# Side-chain substitutions in a minibinder against a bacterial outer membrane protein

The target was a bacterial outer membrane protein beta-barrel domain-containing protein.

Target sequence: MKKLAFFILLSLVTLGVSAQSNLKWNVNAGIGMSNWYGDDTDGTDAKFAYKVGIGLEVPFANTNIWSFQTGLNFISKGVKGDGVTDAWDVVDVTINQLYLELPLMVGARIHTASNFDLLFKGGPYLAYGVGGKTKIDGVSEKADTFGDDGLKRFDAGLGLGVAFEFGNIVVGVETGTSFTKVASGVSAHNLSALATIGYKF

Starting binder sequence: DEVKIIEDVKNSKKGIKKVFKYIDSLDDSDYIYVIILDKKGNVVKKFKFNKKNKALQLAIRQLYKVYGLIFSYDEKKKRYIITLTPN

Predicted structure:
């Protein structure tokens, strides 16, 4: 973990220094849905998800197409649990997983018209759970989602995205799927899909 | 009168791990019944789950820090019960 994180940070600094005069910033936000997938996802339903973030685009040398796409996102993931019938009450559970997320993606920009570009993004992401509550409907007490008895903080996976760039205004869709389990002994992985809007500086 | 306490968690990490290890050993068809009480002892919520519902299991498992949790077996009704009481 520390060695991988150090390597990634060193790589980002090296890319940033090498392309400093060509750095492009954006701010972005999105809404959508998250869920889990895997063998241990019985009774899970999609939950509302959101993201706010700062993006950093570092163009690769000698090309107008390829870039390194990174930044820092605050993103909500998680699931809802299903209710139970019979003589017992229906219950809903919400697991809210708040992450700081570091995308490490490659982007390909296609210039299609004078004020319109398509940007395809794909690659790994790393994320660390920083907050969120797990609650049962009708119960006033909430629990912290992450921790030794809860979900694991580390989340890593792959993201894909398509952005429609109209000058400085960007709209898009993105999806993410984790390689990592949400908890020890639980075969479930994060899955998210968001519609986004952003502004390029 | 036929309710046997299997584990009184007492807000402990070790206790909650014992309870959910026990639940993992049950048949896939078994249900665990959950009763949540208020400070006056009134039932606030009742529901059931089985071990395949990992999201609900994880949610309940995290409540031991804010509720007293007693895992028991009702021999008359032949059901496992988690009782949650406010601290």
């Amino acid at each position: 973990m520390k060695k991988l994180a150090f390597f990634i940070l060193l790589s980002l600094v090296t890319l940033g220094v090498s392309a400093q005069s060509n750095l492009k910033w954006n701010v972005n936000a999105g809404i959508g849905m998250s869920n889990w997938y895997g063998d241990d996802t019985d009774g899970t339903d999609a939950k509302f998800a959101y993201k706010v973030g700062i993006g950093l685009e570092v163009p690769f040398a000698n090309t107008n197409i390829w870039s390194f796409q990174t930044g820092l996102n605050f993103i909500s993931k998680g699931v809802k649990g299903d209710g139970v019938t019979d003589a017992w009450d229906v219950v809903d559970v919400t697991i809210n997983q708040l992450y700081l997320e570091l995308p490490l993606m490659v982007g390909a920009r296609i210039h299609t018209a004078s004020n319109f570009d398509l940007l395809f993004k794909g690659g790994p992401y790393l994320a660390y759970g920083v907050g969120g509550k797990t609650k049962i409907d009708g119960v006033s007490e909430k629990a912290d989602t992450f921790g030794d008895d809860g979900l694991k903080r580390f989340d890593a996976g792959l993201g894909l995205g398509v952005a429609f760039e109209f000058g400085n205004i960007v709209v898009g869709v993105e999806t993410g799927t984790s390689f990592t389990k949400v908890a020890s002994g639980v075969s479930a992985h994060n899955l998210s899909a968001l519609a986004t809007i952003g502004y390029k500086f | 009168d036929e309710v046997k306490i299997i584990e009184d968690v007492k807000n402990s990490k070790k206790g909650i791990k014992k309870v959910f290890k026990y639940i993992d050993s049950l048949d896939d068809s078994d249900y665990i019944y959950v009763i949540i009480l208020d400070k006056k002892g009134n039932v606030v919520k009742k529901f059931k789950f089985n071990k395949k519902n990992k999201a609900l299991q994880l949610a309940i498992r995290q409540l031991y820090k804010v509720y007293g949790l007693i895992f028991s077996y009702d021999e008359k009704k032949k059901r496992y019960i988690i009782t949650l009481t406010p601290n």

All structures and binding effects were computed rather than measured, and the predictions may be mistaken.

## The second helix and its neighbours

Introduced together into the binder in round 1, Arg61Lys and Gln62Lys lowered the predicted affinity. Arg61 had only grazed target Asp149, and Lys61 made no lasting contact. Gln62 had rested against target Thr145 and Gly150, whereas Lys62 lay against Ala143 and Gly150 and hydrogen-bonded to the backbone of Asp144 and Asp148. These contacts did not explain the decline, and the starting design remained the reference.

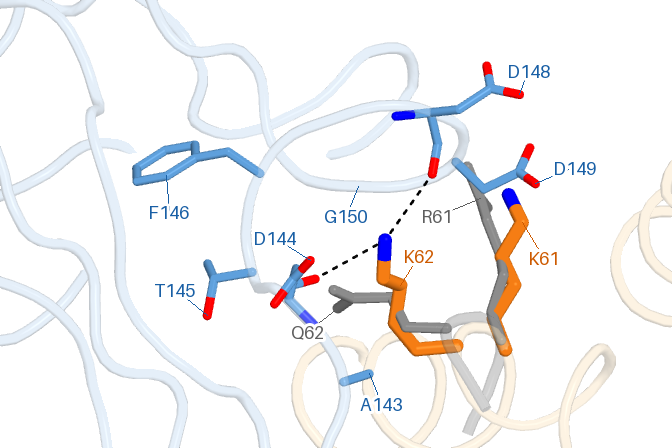
Gln62Lys and Arg61Lys near target Ala143, Asp144, Asp148, Asp149 and Gly150, with old side chains in gray, new ones in orange and target residues in blue. These views use one predicted model apiece and draw its polar contacts as dashes; some don't hold up in repeat predictions, and the text doesn't count them.

For Leu56Glu, in round 2, predicted binding fell sharply. Leu56, on the binder's second helix, had sat against Val93 in a target strand, and the variant could not be placed reliably on the target. Pressing a carboxylate against a hydrocarbon side chain probably cost hydration with no compensating partner. Leucine was retained.

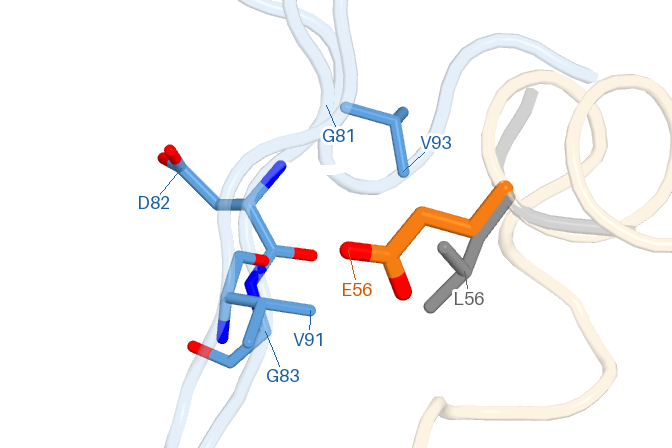
Leu56Glu beside target Gly81, Asp82, Val91 and Val93.

With Lys17Tyr, Ile35His and Leu63Ile in round 3, binding was expected to be comparable. Ile63 kept the leucine's contact with target Ile136 and added Val139, consistent with a site that accepts different nonpolar shapes. In the first helix, Tyr17 hydrogen-bonded to target Asp149, which the lysine had only brushed. His35 lost a marginal contact with target Trp88, and binder Lys13 lost its salt bridge to target Asp148. Gains and losses may have cancelled, and the reference was unchanged.

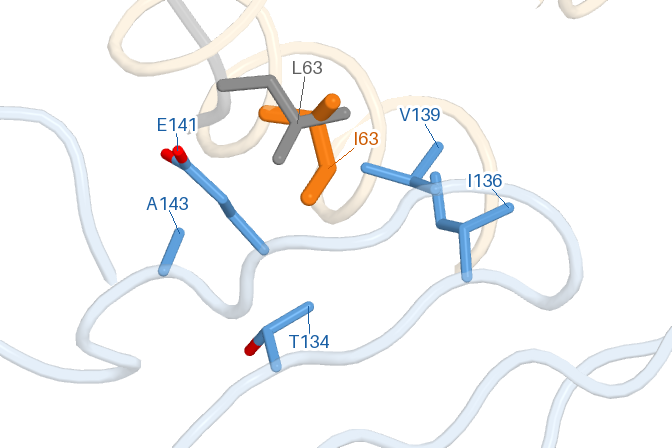
Leu63Ile among target Ile136, Val139, Glu141 and Ala143.

In round 4, Val66Lys and Tyr67Lys gave an improved predicted affinity. Val66, at the end of the second helix, and Tyr67, in the following loop, had both leaned on target Glu141, with the tyrosine also reaching Val139. Lys67 now formed a salt bridge with Glu141, while Lys66 had no stable partner. Binder Lys17 also gained a salt bridge to target Asp149. Positive charge plausibly suited these acidic loops, although neither substitution was tested alone. This design became the reference.

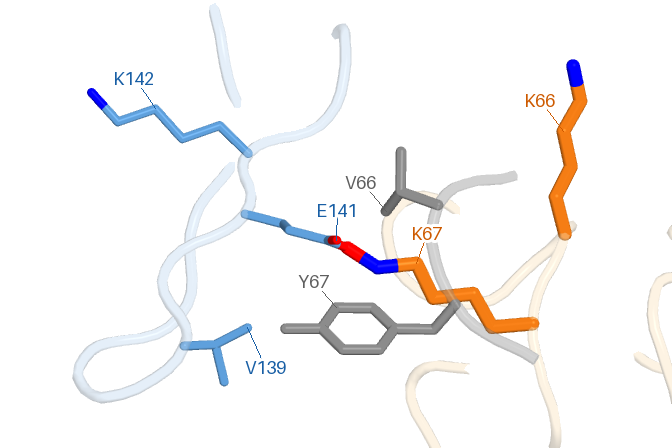
Tyr67Lys and Val66Lys near target Val139, Glu141 and Lys142.

## The third strand and the contacts around target Ile136

For Lys45Glu and Asn53Gln, in round 5, modelled binding held steady. Glu45, in the binder's third strand, touched target Val91 as the lysine had, suggesting that this contact depended little on charge. In the adjoining loop, Asn53 had lain against target Asp42, whereas Gln53 hydrogen-bonded to the backbone of Asp82. Neither substitution was carried forward.

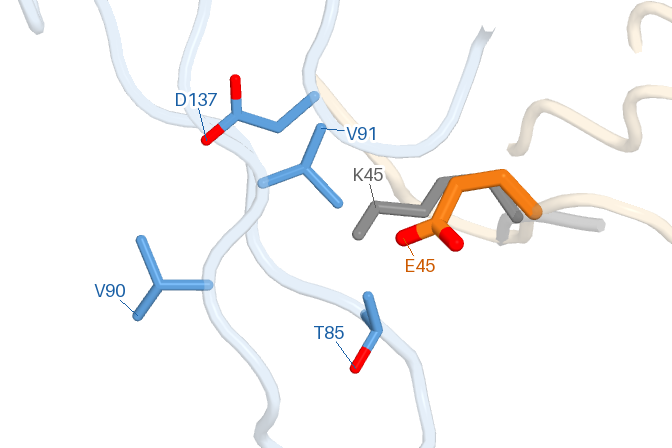
Lys45Glu beside target Thr85, Val90, Val91 and Asp137.

With Phe47Glu and Gln62Asp in round 6, binding was expected to be much poorer. Phe47 had covered target Val91, and Gln62 had hydrogen-bonded to the backbone of target Asp144 and Gly150. No dependable complex was obtained. Glutamate would put charge on a nonpolar patch, while aspartate would lack glutamine's reach and hydrogen-bond donor and face an acidic loop. Either could have been responsible, and both were discarded.

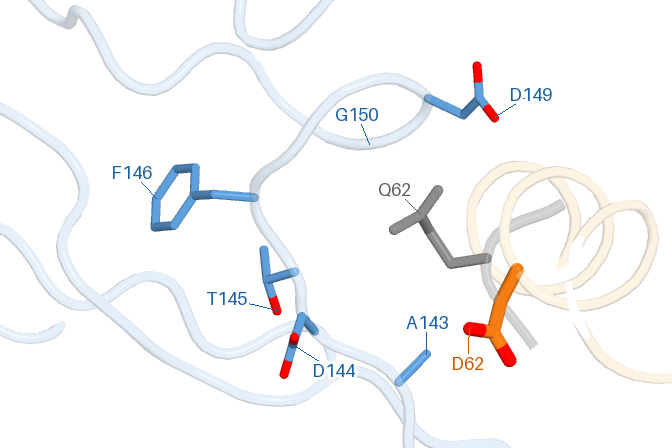
Gln62Asp, overlaid on the earlier design's pose, near target Asp144, Thr145, Asp149 and Gly150.

Introduced alone in round 7, Leu63Phe raised the predicted affinity. The leucine had contacted target Lys135, Ile136, Lys142 and Ala143, and the ring kept these contacts except that Glu141 replaced Lys135. Binder Phe47 also reached target Ile136, and binder Lys52 gained a salt bridge to target Asp42, although the Lys17 bridge was lost. The broader aromatic side chain probably filled the space beside Ile136 more completely. This variant became the reference.

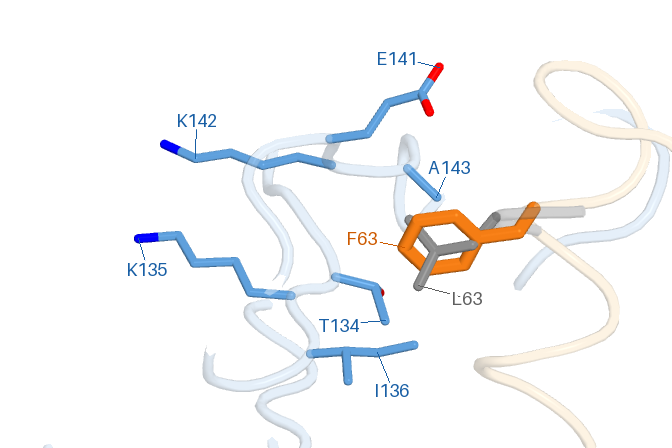
Leu63Phe among target Lys135, Ile136, Glu141, Lys142 and Ala143.

For Lys48Glu, in round 8, predicted binding went down. The main-chain hydrogen bond between this third-strand position and target Val84 survived, but binder Ala55 and Leu56 lost their respective contacts with target Trp36 and Gly81. Lys48 had formed a salt bridge with target Asp86 in the starting design, so repulsion from that nearby carboxylate was a possible cause. Lysine was kept.

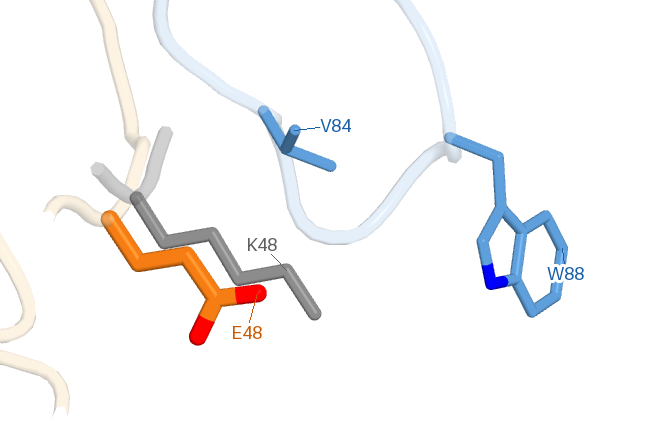
Lys48Glu beside target Val84 and Trp88.

With Phe47Leu and Lys66Arg in round 9, binding was expected to be far weaker. Phe47 had spanned target Val91 and Ile136, whereas Leu47 reached only Val91. Arg66 exchanged the lysine's hydrogen bond to the backbone of target Lys142 for a salt bridge with Asp144. The loss of the bridging ring was a plausible cause, in keeping with round 6, but was not isolated. The reference stood.

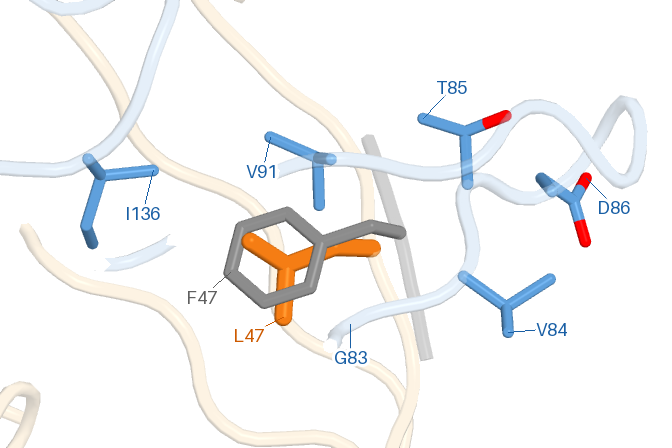
Phe47Leu near target Gly83, Val84, Val91 and Ile136.

Introduced in round 10, Lys48Met, Lys54Arg and Phe63Asp severely compromised the predicted affinity, and no reliable binding arrangement emerged. In the reference, Lys48 had paired through its backbone with target Val84, Lys54 had touched target Asp40 and Val186, and Phe63 had lain against target Ile136 and Ala143. Aspartate at position 63 seemed the likeliest culprit, since it would remove nonpolar coverage and put negative charge near target Glu141. None of these substitutions was retained.

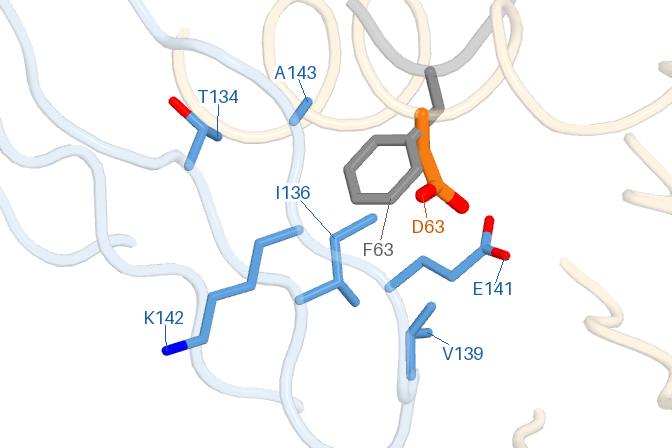
Phe63Asp among target Ile136, Glu141, Lys142 and Ala143.

## The helical face along the target's strands

For Ala55Phe, Lys65Gln and Lys67His, in round 11, modelled binding was essentially unchanged. Ala55 had touched only target Trp36, while Phe55 also reached Thr44, Val79, Lys80, Gly81, Val93 and Ile95. His67 replaced the salt bridge to target Glu141 with a hydrogen bond, position 65 stayed peripheral, and binder Lys52 lost its bridge to target Asp42. The wider nonpolar contact may have been offset by weaker charge pairing, and the reference was kept.

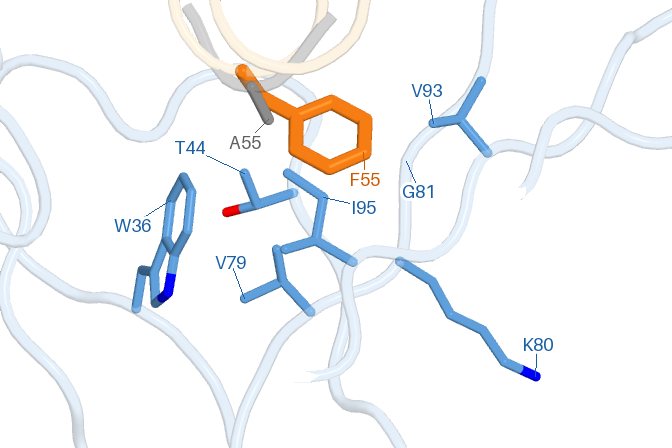
Ala55Phe among target Trp36, Thr44, Val79, Gly81, Val93 and Ile95.

With Val44Leu, Ala59Val and Tyr64Trp in round 12, binding was expected to be poorer. Each tightened a faint contact with the target: Leu44 with Val139, Val59 with Val93, Ile95 and Thr134, and Trp64 with Asp149. Val59 also reached target Ile136, but binder Phe47 lost its contact there, and the Lys52 salt bridge disappeared. The extra bulk may have shifted the binder away from a better fit. The set was not adopted.

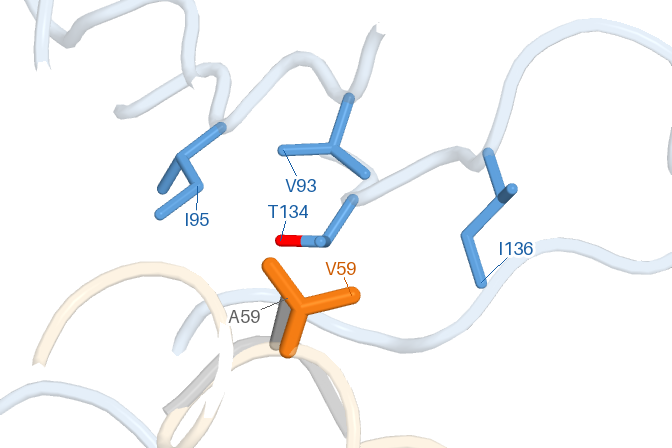
Ala59Val facing target Val93, Ile95, Thr134 and Ile136.

## The first helix and the loop around target Asp149

Introduced in round 13, Asn11Gly, Lys13His and Asn50Lys improved the predicted affinity. Position 11, in a loop, and position 50, in the third strand, had no persistent target contact before or after. Lys13 had formed a salt bridge with target Asp148, whereas His13 lay against Asp149 and hydrogen-bonded to it. Binder Tyr64 also gained a hydrogen bond to that aspartate, and binder Arg61 bonded to its backbone. This polar network may have accounted for the gain, though indirect effects of the other substitutions could not be excluded. The design became the reference.

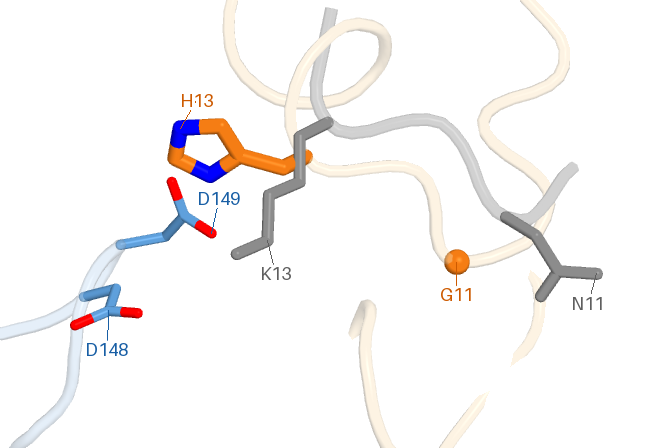
Lys13His and Asn11Gly, shown with target Asp148 and Asp149.

## The centre of the second helix

For Ala59Ser, Ile60Gly and Gln62Lys, in round 14, predicted binding dropped steeply, and the variant's position on the target was uncertain. Ala59 and Ile60 had contacted target Ile95 and Ile136, respectively, and Gln62 had hydrogen-bonded to the backbone of target Asp144, Thr145 and Gly150. Serine would add polarity at a nonpolar site, glycine would remove a side chain and could loosen the helix, and lysine might disturb the backbone bonding. Their effects could not be separated, and the reference was retained.

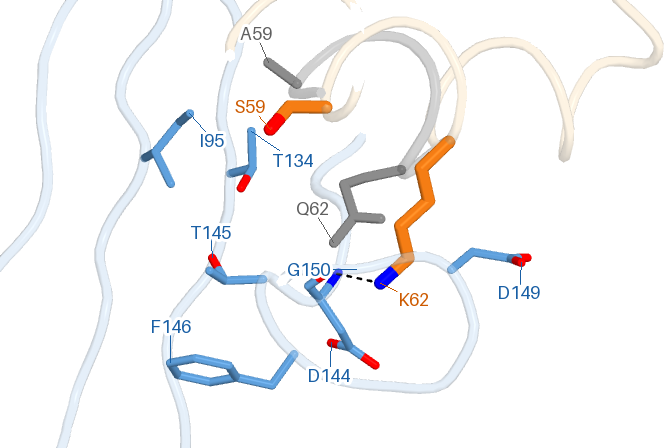
Gln62Lys and Ala59Ser near target Ile95, Thr134, Asp144, Thr145 and Gly150.

With Ala55Tyr, Leu56Glu and Tyr64Lys in round 15, binding was expected to be much poorer, and no trustworthy complex resulted. Ala55 had touched target Trp36, Leu56 had covered target Gly81, Asp82 and Val93, and Tyr64 had hydrogen-bonded to target Asp149. Leu56Glu alone had produced a similar predicted loss in round 2, so little could be concluded about the other substitutions. None was kept.

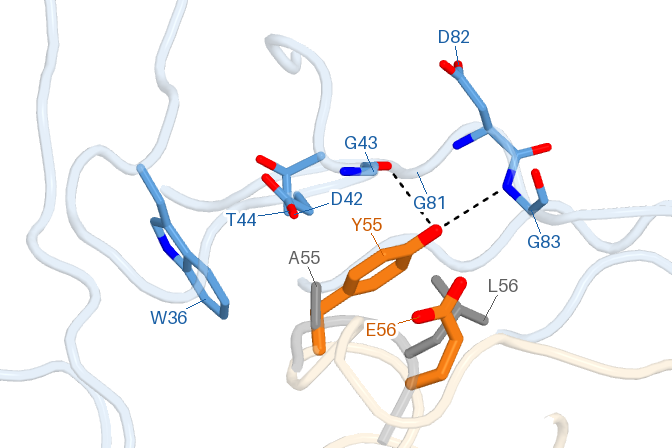
Ala55Tyr and Leu56Glu near target Trp36, Asp42, Gly81 and Asp82.

## The complete interface

The best design overall came from round 13 and carried Asn11Gly, Lys13His, Asn50Lys, Leu63Phe, Val66Lys and Tyr67Lys. It was predicted to bind far better than the starting design, with a confidently modelled interface.

Final binder sequence: DEVKIIEDVKGSHKGIKKVFKYIDSLDDSDYIYVIILDKKGNVVKKFKFKKKNKALQLAIRQFYKKKGLIFSYDEKKKRYIITLTPN

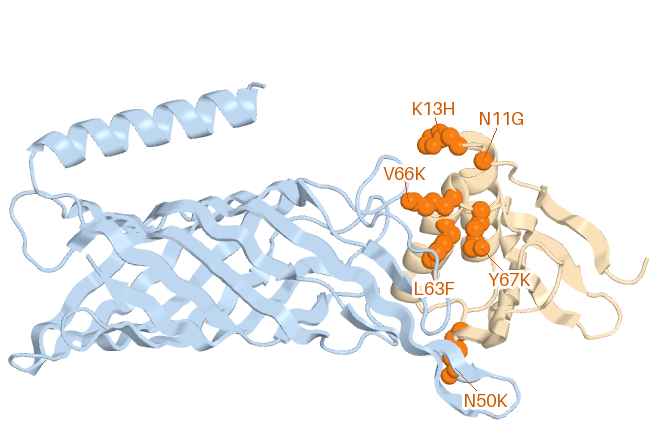
The whole final complex, with the target in pale blue, the binder in pale orange and side chains that differ from the start as orange spheres.

The predictions favored a nonpolar core on the binder's second helix and third strand. Single substitutions supported leucine at position 56, against target Val93, and phenylalanine at 63, against Ile136. Less direct evidence supported Phe47 spanning target Val91 and Ile136, a small Ala59 facing Ile95, and Ile60 beside Ile136. Binder Leu58, which was never varied, covered target Trp36, Leu151 and Val186.

Around this core, the predictions favored hydrogen-bond donors and positive charges facing the target's acidic loops. These included binder Gln62 at the backbone of Asp144, Thr145 and Gly150, binder His13 and Tyr64 at Asp149, and binder Lys67 at Glu141. They disfavored glutamate at binder positions 48 and 56 and, in combination with other changes, acidic residues at 47, 62 and 63. Larger side chains that added contacts did not reliably improve predicted binding, particularly when existing contacts were lost elsewhere.